Fitting a nanobody to an IS200-like transposase domain

The surface this nanobody covered was mostly helical, with acidic side chains along one edge, aromatic and other nonpolar ones through the middle, and several lysines around the rim. It belonged to a transposase IS200-like domain-containing protein from Campylobacterota. All structures and outcomes here came from a prediction model, and real binding may differ.

Target: MPRRPRIEIAGYYYIINRGVDKMNIFRHPDDYEYFEELMCFYMKSYEITLHNYCLMSNHYHLLIETSTGNLSTFMRQLNMNYAIYYNKKYKRTGHLWQGRLGRIHVENRKEFISNRRNWNW

Starting nanobody: EVQLVESGGGLVQAGGSLRLFCAASGFTFSRKFMAWLRQAPGKRREWVALIDRLDITIYADSVKDRFTISRDNAKNTVSLQMNSLKPEDTAIYFCARVSLKEGDLWGQGTQVTVSS

Backbone model:
């Protein structure tokens, strides 16, 4: 079994996740809204701070901060529940996301977070 | 003008049931995620149940299989059915509208007290 990166500690993380097969994961304005509201709920439930985000038709970017090291649980819930919504709405089965947690980059530098111009979105 | 008003709280014996109600006004209720949260003295607020606009529900592990959230879009109401109540369920319960862009809104809360 490959070793997983350590993502269960407090810190700053930026995440990219995308649909399988270059799928559009957001097809309608309502889909963007649904993801935003779902994200809002889980961030409050897991005490996650949202610093910035970007939703593109076939992928998303998040810059978040966790104080309790609960990142993988947050990401799992967010991605799973959005996939349930999407598959129900578009009458689809199977995996929506290319990876269960997406690509996660650990950043502990406070100045990187406060300088949004360092984001390549 | 935007309001959420909770009701139905009270005192109940452990093992009992209680149903909370929330009346919403001043916004497009059917398009919003609605939720219940609770806060006990000396504890952090806990989000216990969510219902989305397709009636898909999500529950905290602490209340799963005991609590049921539901909504009635015709009446602009959210309900929380609470079964098998435990003393640790004692809290002020708040109905909430969840919105990233507009911010959260919640009401004054309703007290639920579960005695042993």
């Amino acid at each position: 079994m490959p070793r997983r990166p350590r993502i269960e500690i407090a810190g700053y993380y930026y995440i990219i996740n995308r649909g399988v097969d270059k799928m559009n994961i957001f097809r309608h304005p309502d889909d963007y809204e649904y993801f935003e509201e779902l994200m809002c709920f889980y961030m409050k439930s897991y005490e996650i701070t949202l610093h910035n985000y970007c939703l593109m038709s076939n992928h998303y970017h998040l810059l978040i901060e966790t104080s309790t090291g609960n990142l993988s649980t947050f990401m799992r819930q967010l991605n799973m529940n959005y996939a349930i919504y999407y598959n129900k709405k578009y009458k689809r089965t199977g995996h929506l996301w290319q990876g269960r947690l997406g690509r996660i980059h650990v950043e502990n530098r406070k100045e990187f977070i406060s300088n949004r111009r360092n984001w390549n979105w | 003008e935007v309001q959420l008003v909770e009701s139905g709280g009270g005192l109940v014996q452990a093992g009992g049931s209680l149903r909370l109600f929330c009346a919403a006004s001043g916004f497009t209720f059917s398009r919003k995620f609605m939720a219940w949260l609770r806060q006990a003295p000396g504890k952090r607020r806990e989000w216990v149940a969510l219902i989305d606009r397709l009636d898909i529900t999500i529950y905290a592990d602490s209340v799963k299989d005991r609590f049921t959230i539901s909504r009635d879009n015709a009446k602009n109401t959210v309900s929380l059915q609470m079964n098998s109540l435990k003393p640790e369920d004692t809290a002020i319960y708040f109905c909430a509208r969840v919105s990233l862009k507009e911010g959260d809104l919640w009401g004054q809360g309703t007290q639920v007290t579960v005695s042993s």

Residues are numbered sequentially along each chain, without an antibody numbering scheme. Each round tested a swap in the incumbent, the best design up to that point.

Bearing the Leu50Asp swap, the binder was predicted to bind much less strongly, and the starting design stayed. Its Leu50, in CDR2, had rested against the target's Phe41, but the aspartate variant could not be placed reliably. Putting a charge against an aromatic face was probably costly.

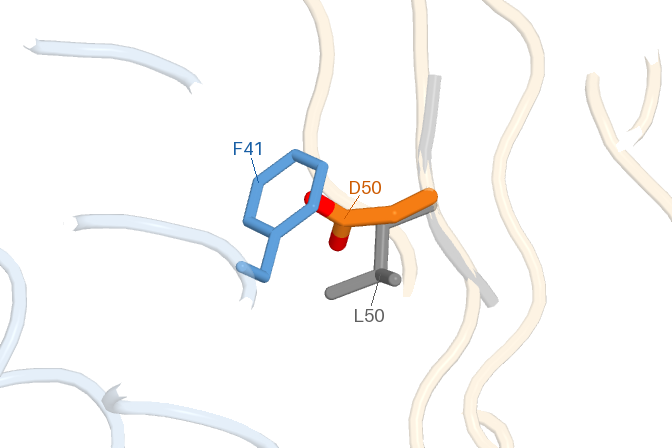
Leu50Asp beside the target's Phe41, with the variant laid onto the earlier design's pose, the old side chain gray, the new one orange and target residues blue. Here and below, any dashes link polar atoms that lie close in one sampled model; a bond that most other predictions lack is treated as absent in the text.

The Leu50Ile variant was predicted to bind less strongly and was dropped. It too lacked a dependable pose. Isoleucine is as greasy as leucine but branches nearer the backbone, which suggested that the target's Phe41 needed a partner of the right shape as well as the right chemistry.

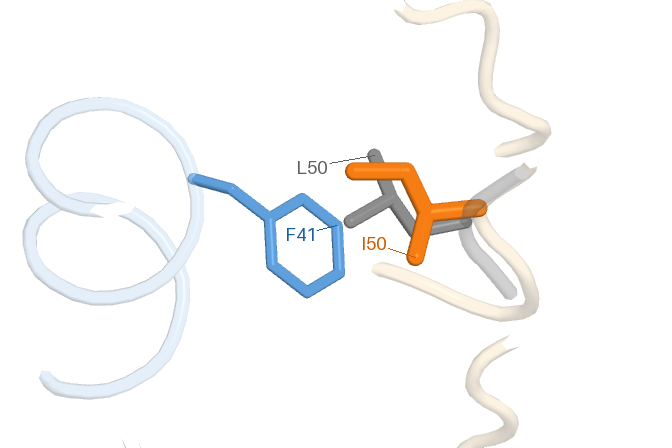
Leu50Ile next to the target's Phe41.

Predicted affinity after Leu100Lys stood about level with the incumbent's, so leucine stayed. In CDR3, Leu100 had touched the target's Glu36, Cys40 and Tyr53 and made a backbone hydrogen bond to Glu37. Lysine kept all but Tyr53, perhaps because its long stem could stand in for leucine, though the neighboring binder Lys101 lost its salt bridge to Glu36.

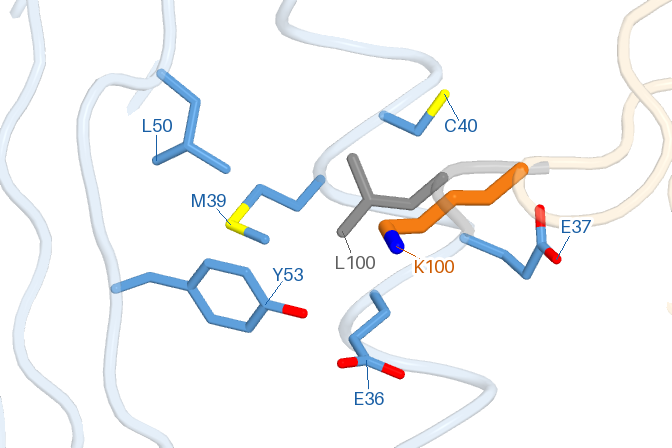
Leu100Lys with the target's Glu36, Glu37, Cys40 and Tyr53.

With Leu100Ile, the binder was expected to bind less strongly, and the swap was discarded. No trustworthy pose emerged to show what became of leucine's contacts, leaving it unexplained why so similar a residue fared worse than lysine.

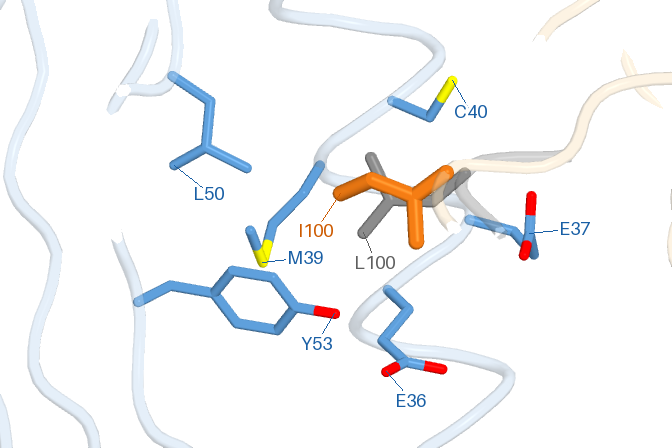
Leu100Ile among the target's Glu36, Glu37, Cys40 and Tyr53.

The Leu54Tyr variant was predicted to bind more strongly and became the incumbent. Leucine at this CDR2 position had reached only the target's Tyr85, whereas tyrosine lay against both Tyr85 and Tyr34. The broader ring likely helped by spanning these aromatic side chains.

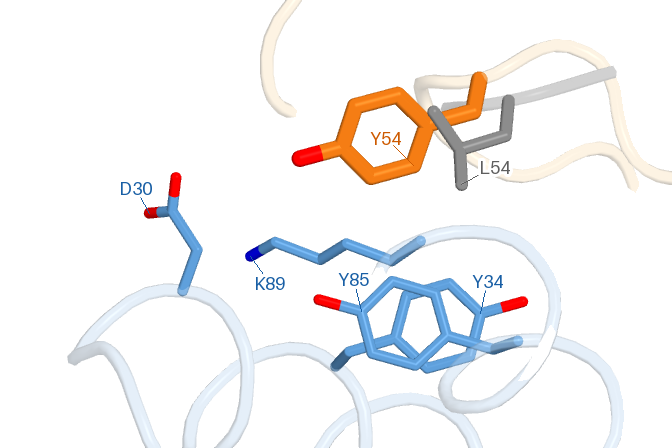
Leu54Tyr with the target's Tyr34 and Tyr85.

Computed affinity after Val98Ile fell below the incumbent's, and valine remained. Both side chains sat against the target's Cys40 and Phe41 from this spot in CDR3, so the contacts did not explain the loss.

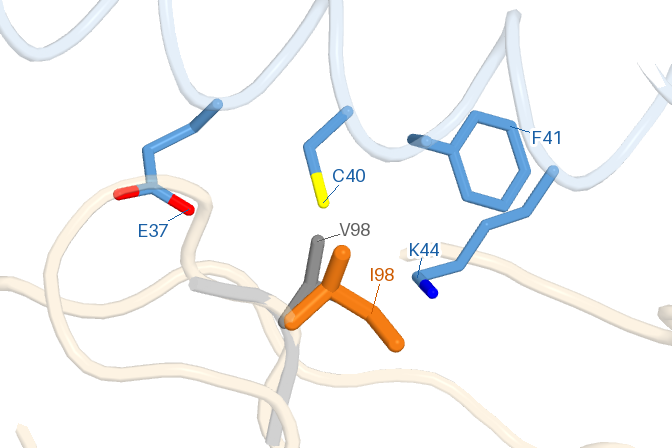
Val98Ile near the target's Cys40 and Phe41.

Carrying Arg53Ser, the binder was modelled as binding far less strongly, and the swap was rejected. Arg53, in CDR2, had formed a salt bridge with the target's Glu33 and a hydrogen bond to the backbone of Asp30. The serine variant had no reliable pose, hinting that this particular incumbent depended on those links.

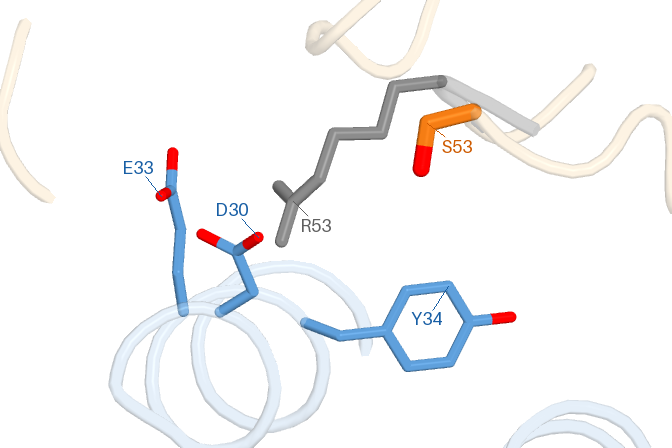
Arg53Ser with the target's Asp30, Glu33 and Tyr34.

The Phe33Leu variant was expected to bind much less strongly and was set aside. The binder's Phe33, in CDR1, had nestled against the target's Tyr34, Glu37 and Leu38. With leucine the model found no convincing arrangement, plausibly because a smaller side chain could not replace the flat ring.

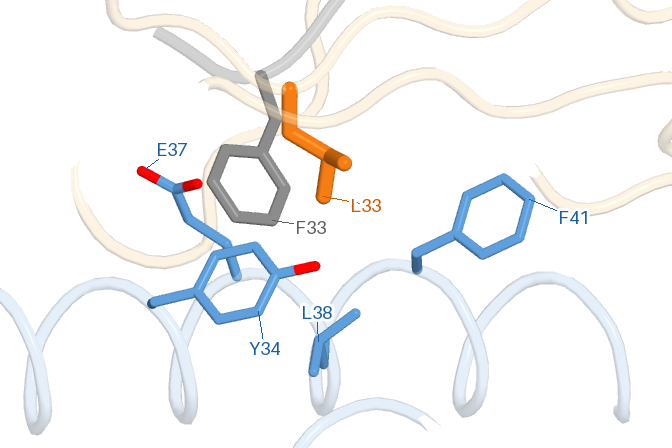
Phe33Leu among the target's Tyr34, Glu37, Leu38 and Phe41.

Predicted affinity after Asp52Thr stood far above the incumbent's, and this variant took over, with Tyr54 retained. Aspartate, in CDR2, had both touched the target's Tyr34 and hydrogen-bonded to it. Threonine kept the touch without the bond in this model, while the binder's Ile56 gained contact with Tyr85. Removing a negative charge beside an aromatic ring, near the target's acidic edge, may have been the benefit.

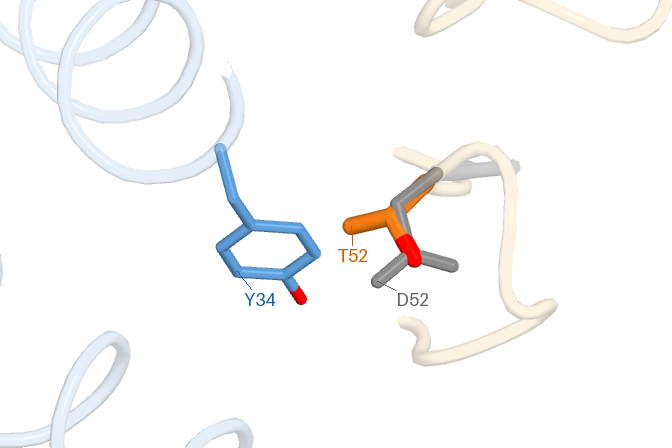
Asp52Thr beside the target's Tyr34.

Bearing Leu100Thr, the binder was expected to bind about as strongly, and the incumbent held. Threonine lay against the target's Glu36, Glu37 and Cys40 but gave up Tyr53 and the backbone hydrogen bond. New contacts from the binder's Ile56 to Ile84 and Lys88 may have compensated. Threonine branches like isoleucine, so branching alone seemed a poor explanation for the Leu100Ile result.

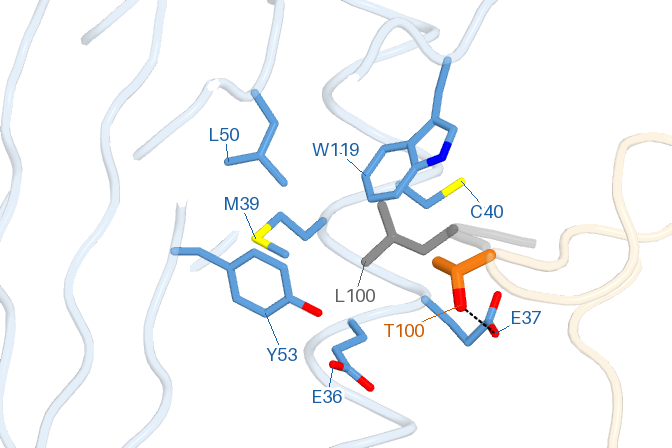
Leu100Thr with the target's Glu36, Glu37, Cys40 and Tyr53.

The Arg53Ser variant, now made alongside Thr52, was predicted to bind more strongly and became the incumbent. Serine gave up arginine's links to the target's Asp30 and Glu33 and only grazed Tyr34. However, the binder's Tyr54 now also reached Lys88 and Lys89, while its Ile58 lost Tyr42. Only position 52 differed from the earlier attempt. Arginine may have been needed to offset Asp52, and without that charge a small residue perhaps let the loop settle better.

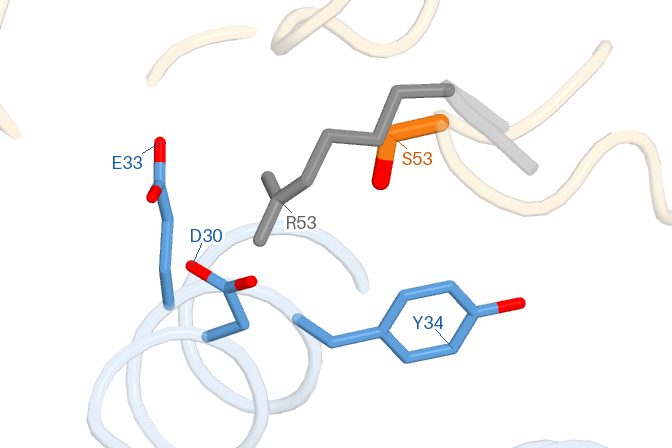
Arg53Ser in the Thr52 design, with the target's Asp30, Glu33 and Tyr34.

Modelled affinity after Arg31Asn stood roughly level with the incumbent's, so arginine stayed. From CDR1 it had made salt bridges to the target's Asp30 and Glu33, whereas asparagine merely brushed Glu33. Those bridges apparently added little, as often happens where water competes for the charges.

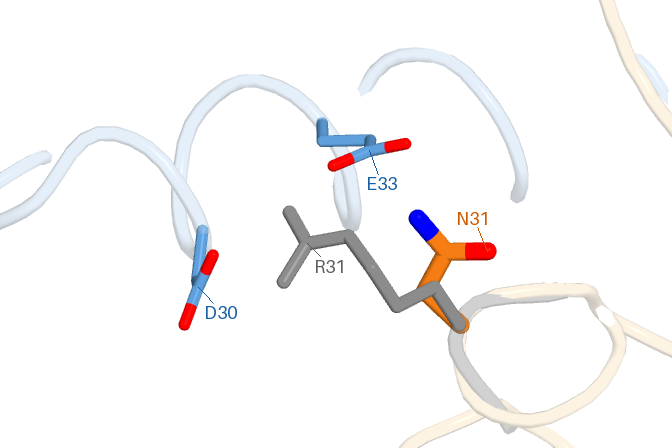
Arg31Asn near the target's Asp30 and Glu33.

With Phe33Ile, the binder was predicted to bind far less strongly, and phenylalanine was kept. Isoleucine still met the target's Glu37 and Leu38 but lost Tyr34, and a new salt bridge from the binder's Lys32 to the target's Glu33 did not make up the difference. Together with the leucine result, this pointed to a need for the ring.

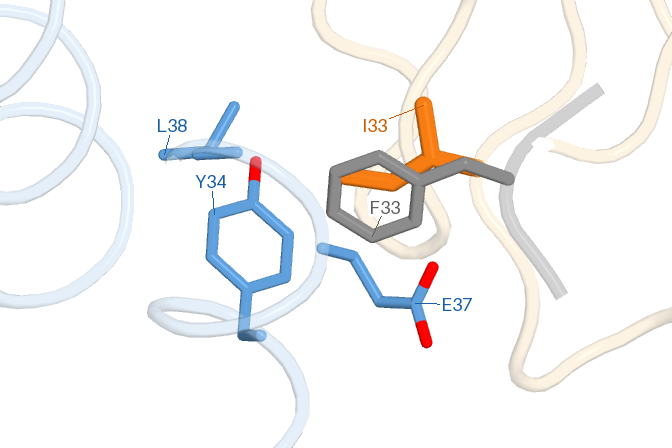
Phe33Ile with the target's Tyr34, Glu37 and Leu38.

The Ile56Val variant was predicted to bind less strongly and was not adopted. Ile56, in CDR2, had leaned on the target's Tyr85, while valine only skimmed Tyr34 and Ile84. Being one carbon smaller, it seemed to lack the reach.

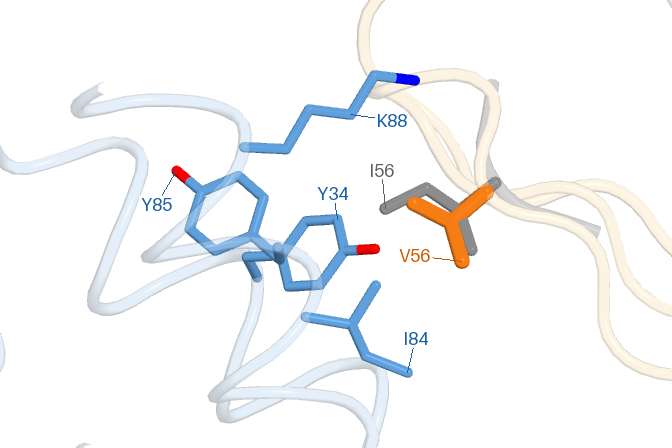
Ile56Val among the target's Tyr34, Ile84, Tyr85 and Lys88.

Expected affinity after Val98Ile, tried on the current incumbent, stood about level, and valine again remained. Isoleucine kept the target's Cys40 but traded Phe41 for Trp121. The binder's Leu37 also met Trp121, and its Leu100 reached Arg117 and Trp119. These contacts with the target's tail may have offset a less favorable fit, but in neither attempt did the larger residue help.

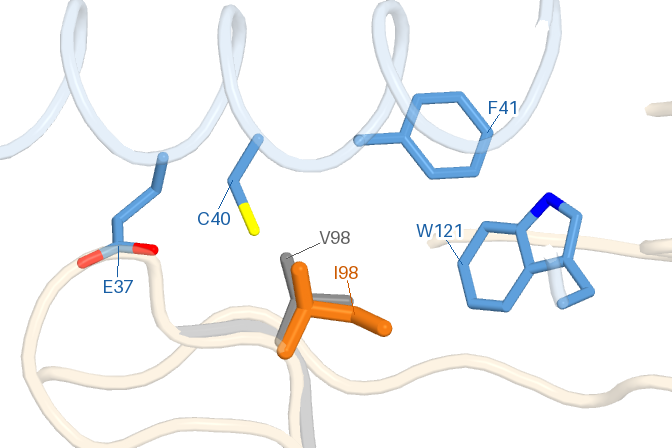
Val98Ile with the target's Cys40, Phe41 and Trp121.

Bearing Leu100Asn, the binder was predicted to bind with roughly unchanged strength, and leucine was retained. Asparagine preserved the backbone hydrogen bond to the target's Glu37 and the contact with Cys40, but lost the target's Glu36, Leu50 and Tyr53. The binder's Val98 and Lys101 also shed contacts, while its framework Trp47 gained a hydrogen bond to Ser45. Leucine's extra packing appeared dispensable.

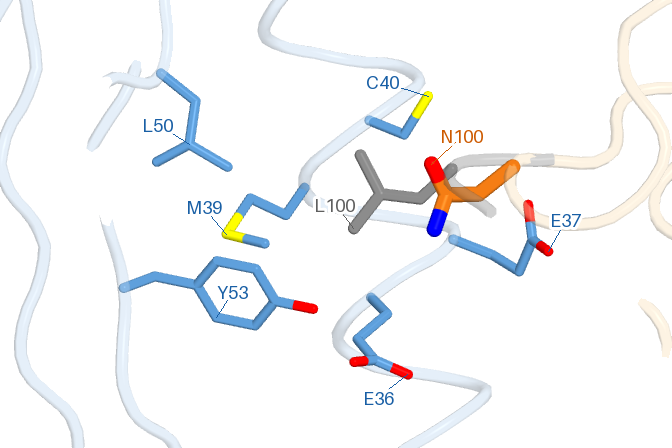
Leu100Asn with the target's Glu36, Glu37, Cys40, Leu50 and Tyr53.

The best design overall was Asp52Thr/Arg53Ser/Leu54Tyr, with all its changes in CDR2. It was predicted to bind far more strongly than the starting nanobody, through a confidently modelled interface in which Thr52 did hydrogen-bond to the target's Tyr34.

Final nanobody: EVQLVESGGGLVQAGGSLRLFCAASGFTFSRKFMAWLRQAPGKRREWVALITSYDITIYADSVKDRFTISRDNAKNTVSLQMNSLKPEDTAIYFCARVSLKEGDLWGQGTQVTVSS

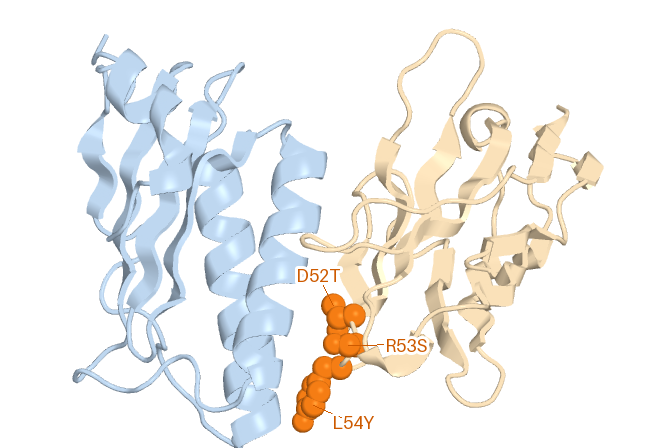
The whole final complex, with the target pale blue, the binder pale orange and the side chains that differ from the start as orange spheres.

The predictions favored a binder that fitted the target's aromatic residues closely. Around the target's Tyr34 and Tyr85, that meant phenylalanine at binder position 33, neutral threonine at 52, a broad tyrosine ring at 54 and isoleucine's reach at 56. Against the target's Phe41, it meant leucine at binder position 50, with valine sufficient at 98. Serine was preferred at 53, but only once threonine had replaced Asp52.

Charge pairing with the target's acidic edge seemed less important in the improved binder, and position 100 accepted lysine, threonine or asparagine without gain, though not isoleucine. The binder's salt bridges from Arg44 to Glu47 and from Asp104 to Lys44 were never tested. The predictions argued most strongly against replacing the ring at binder position 33 with leucine or isoleucine, placing aspartate against the target's Phe41, and swapping Arg53 for serine while Asp52 remained.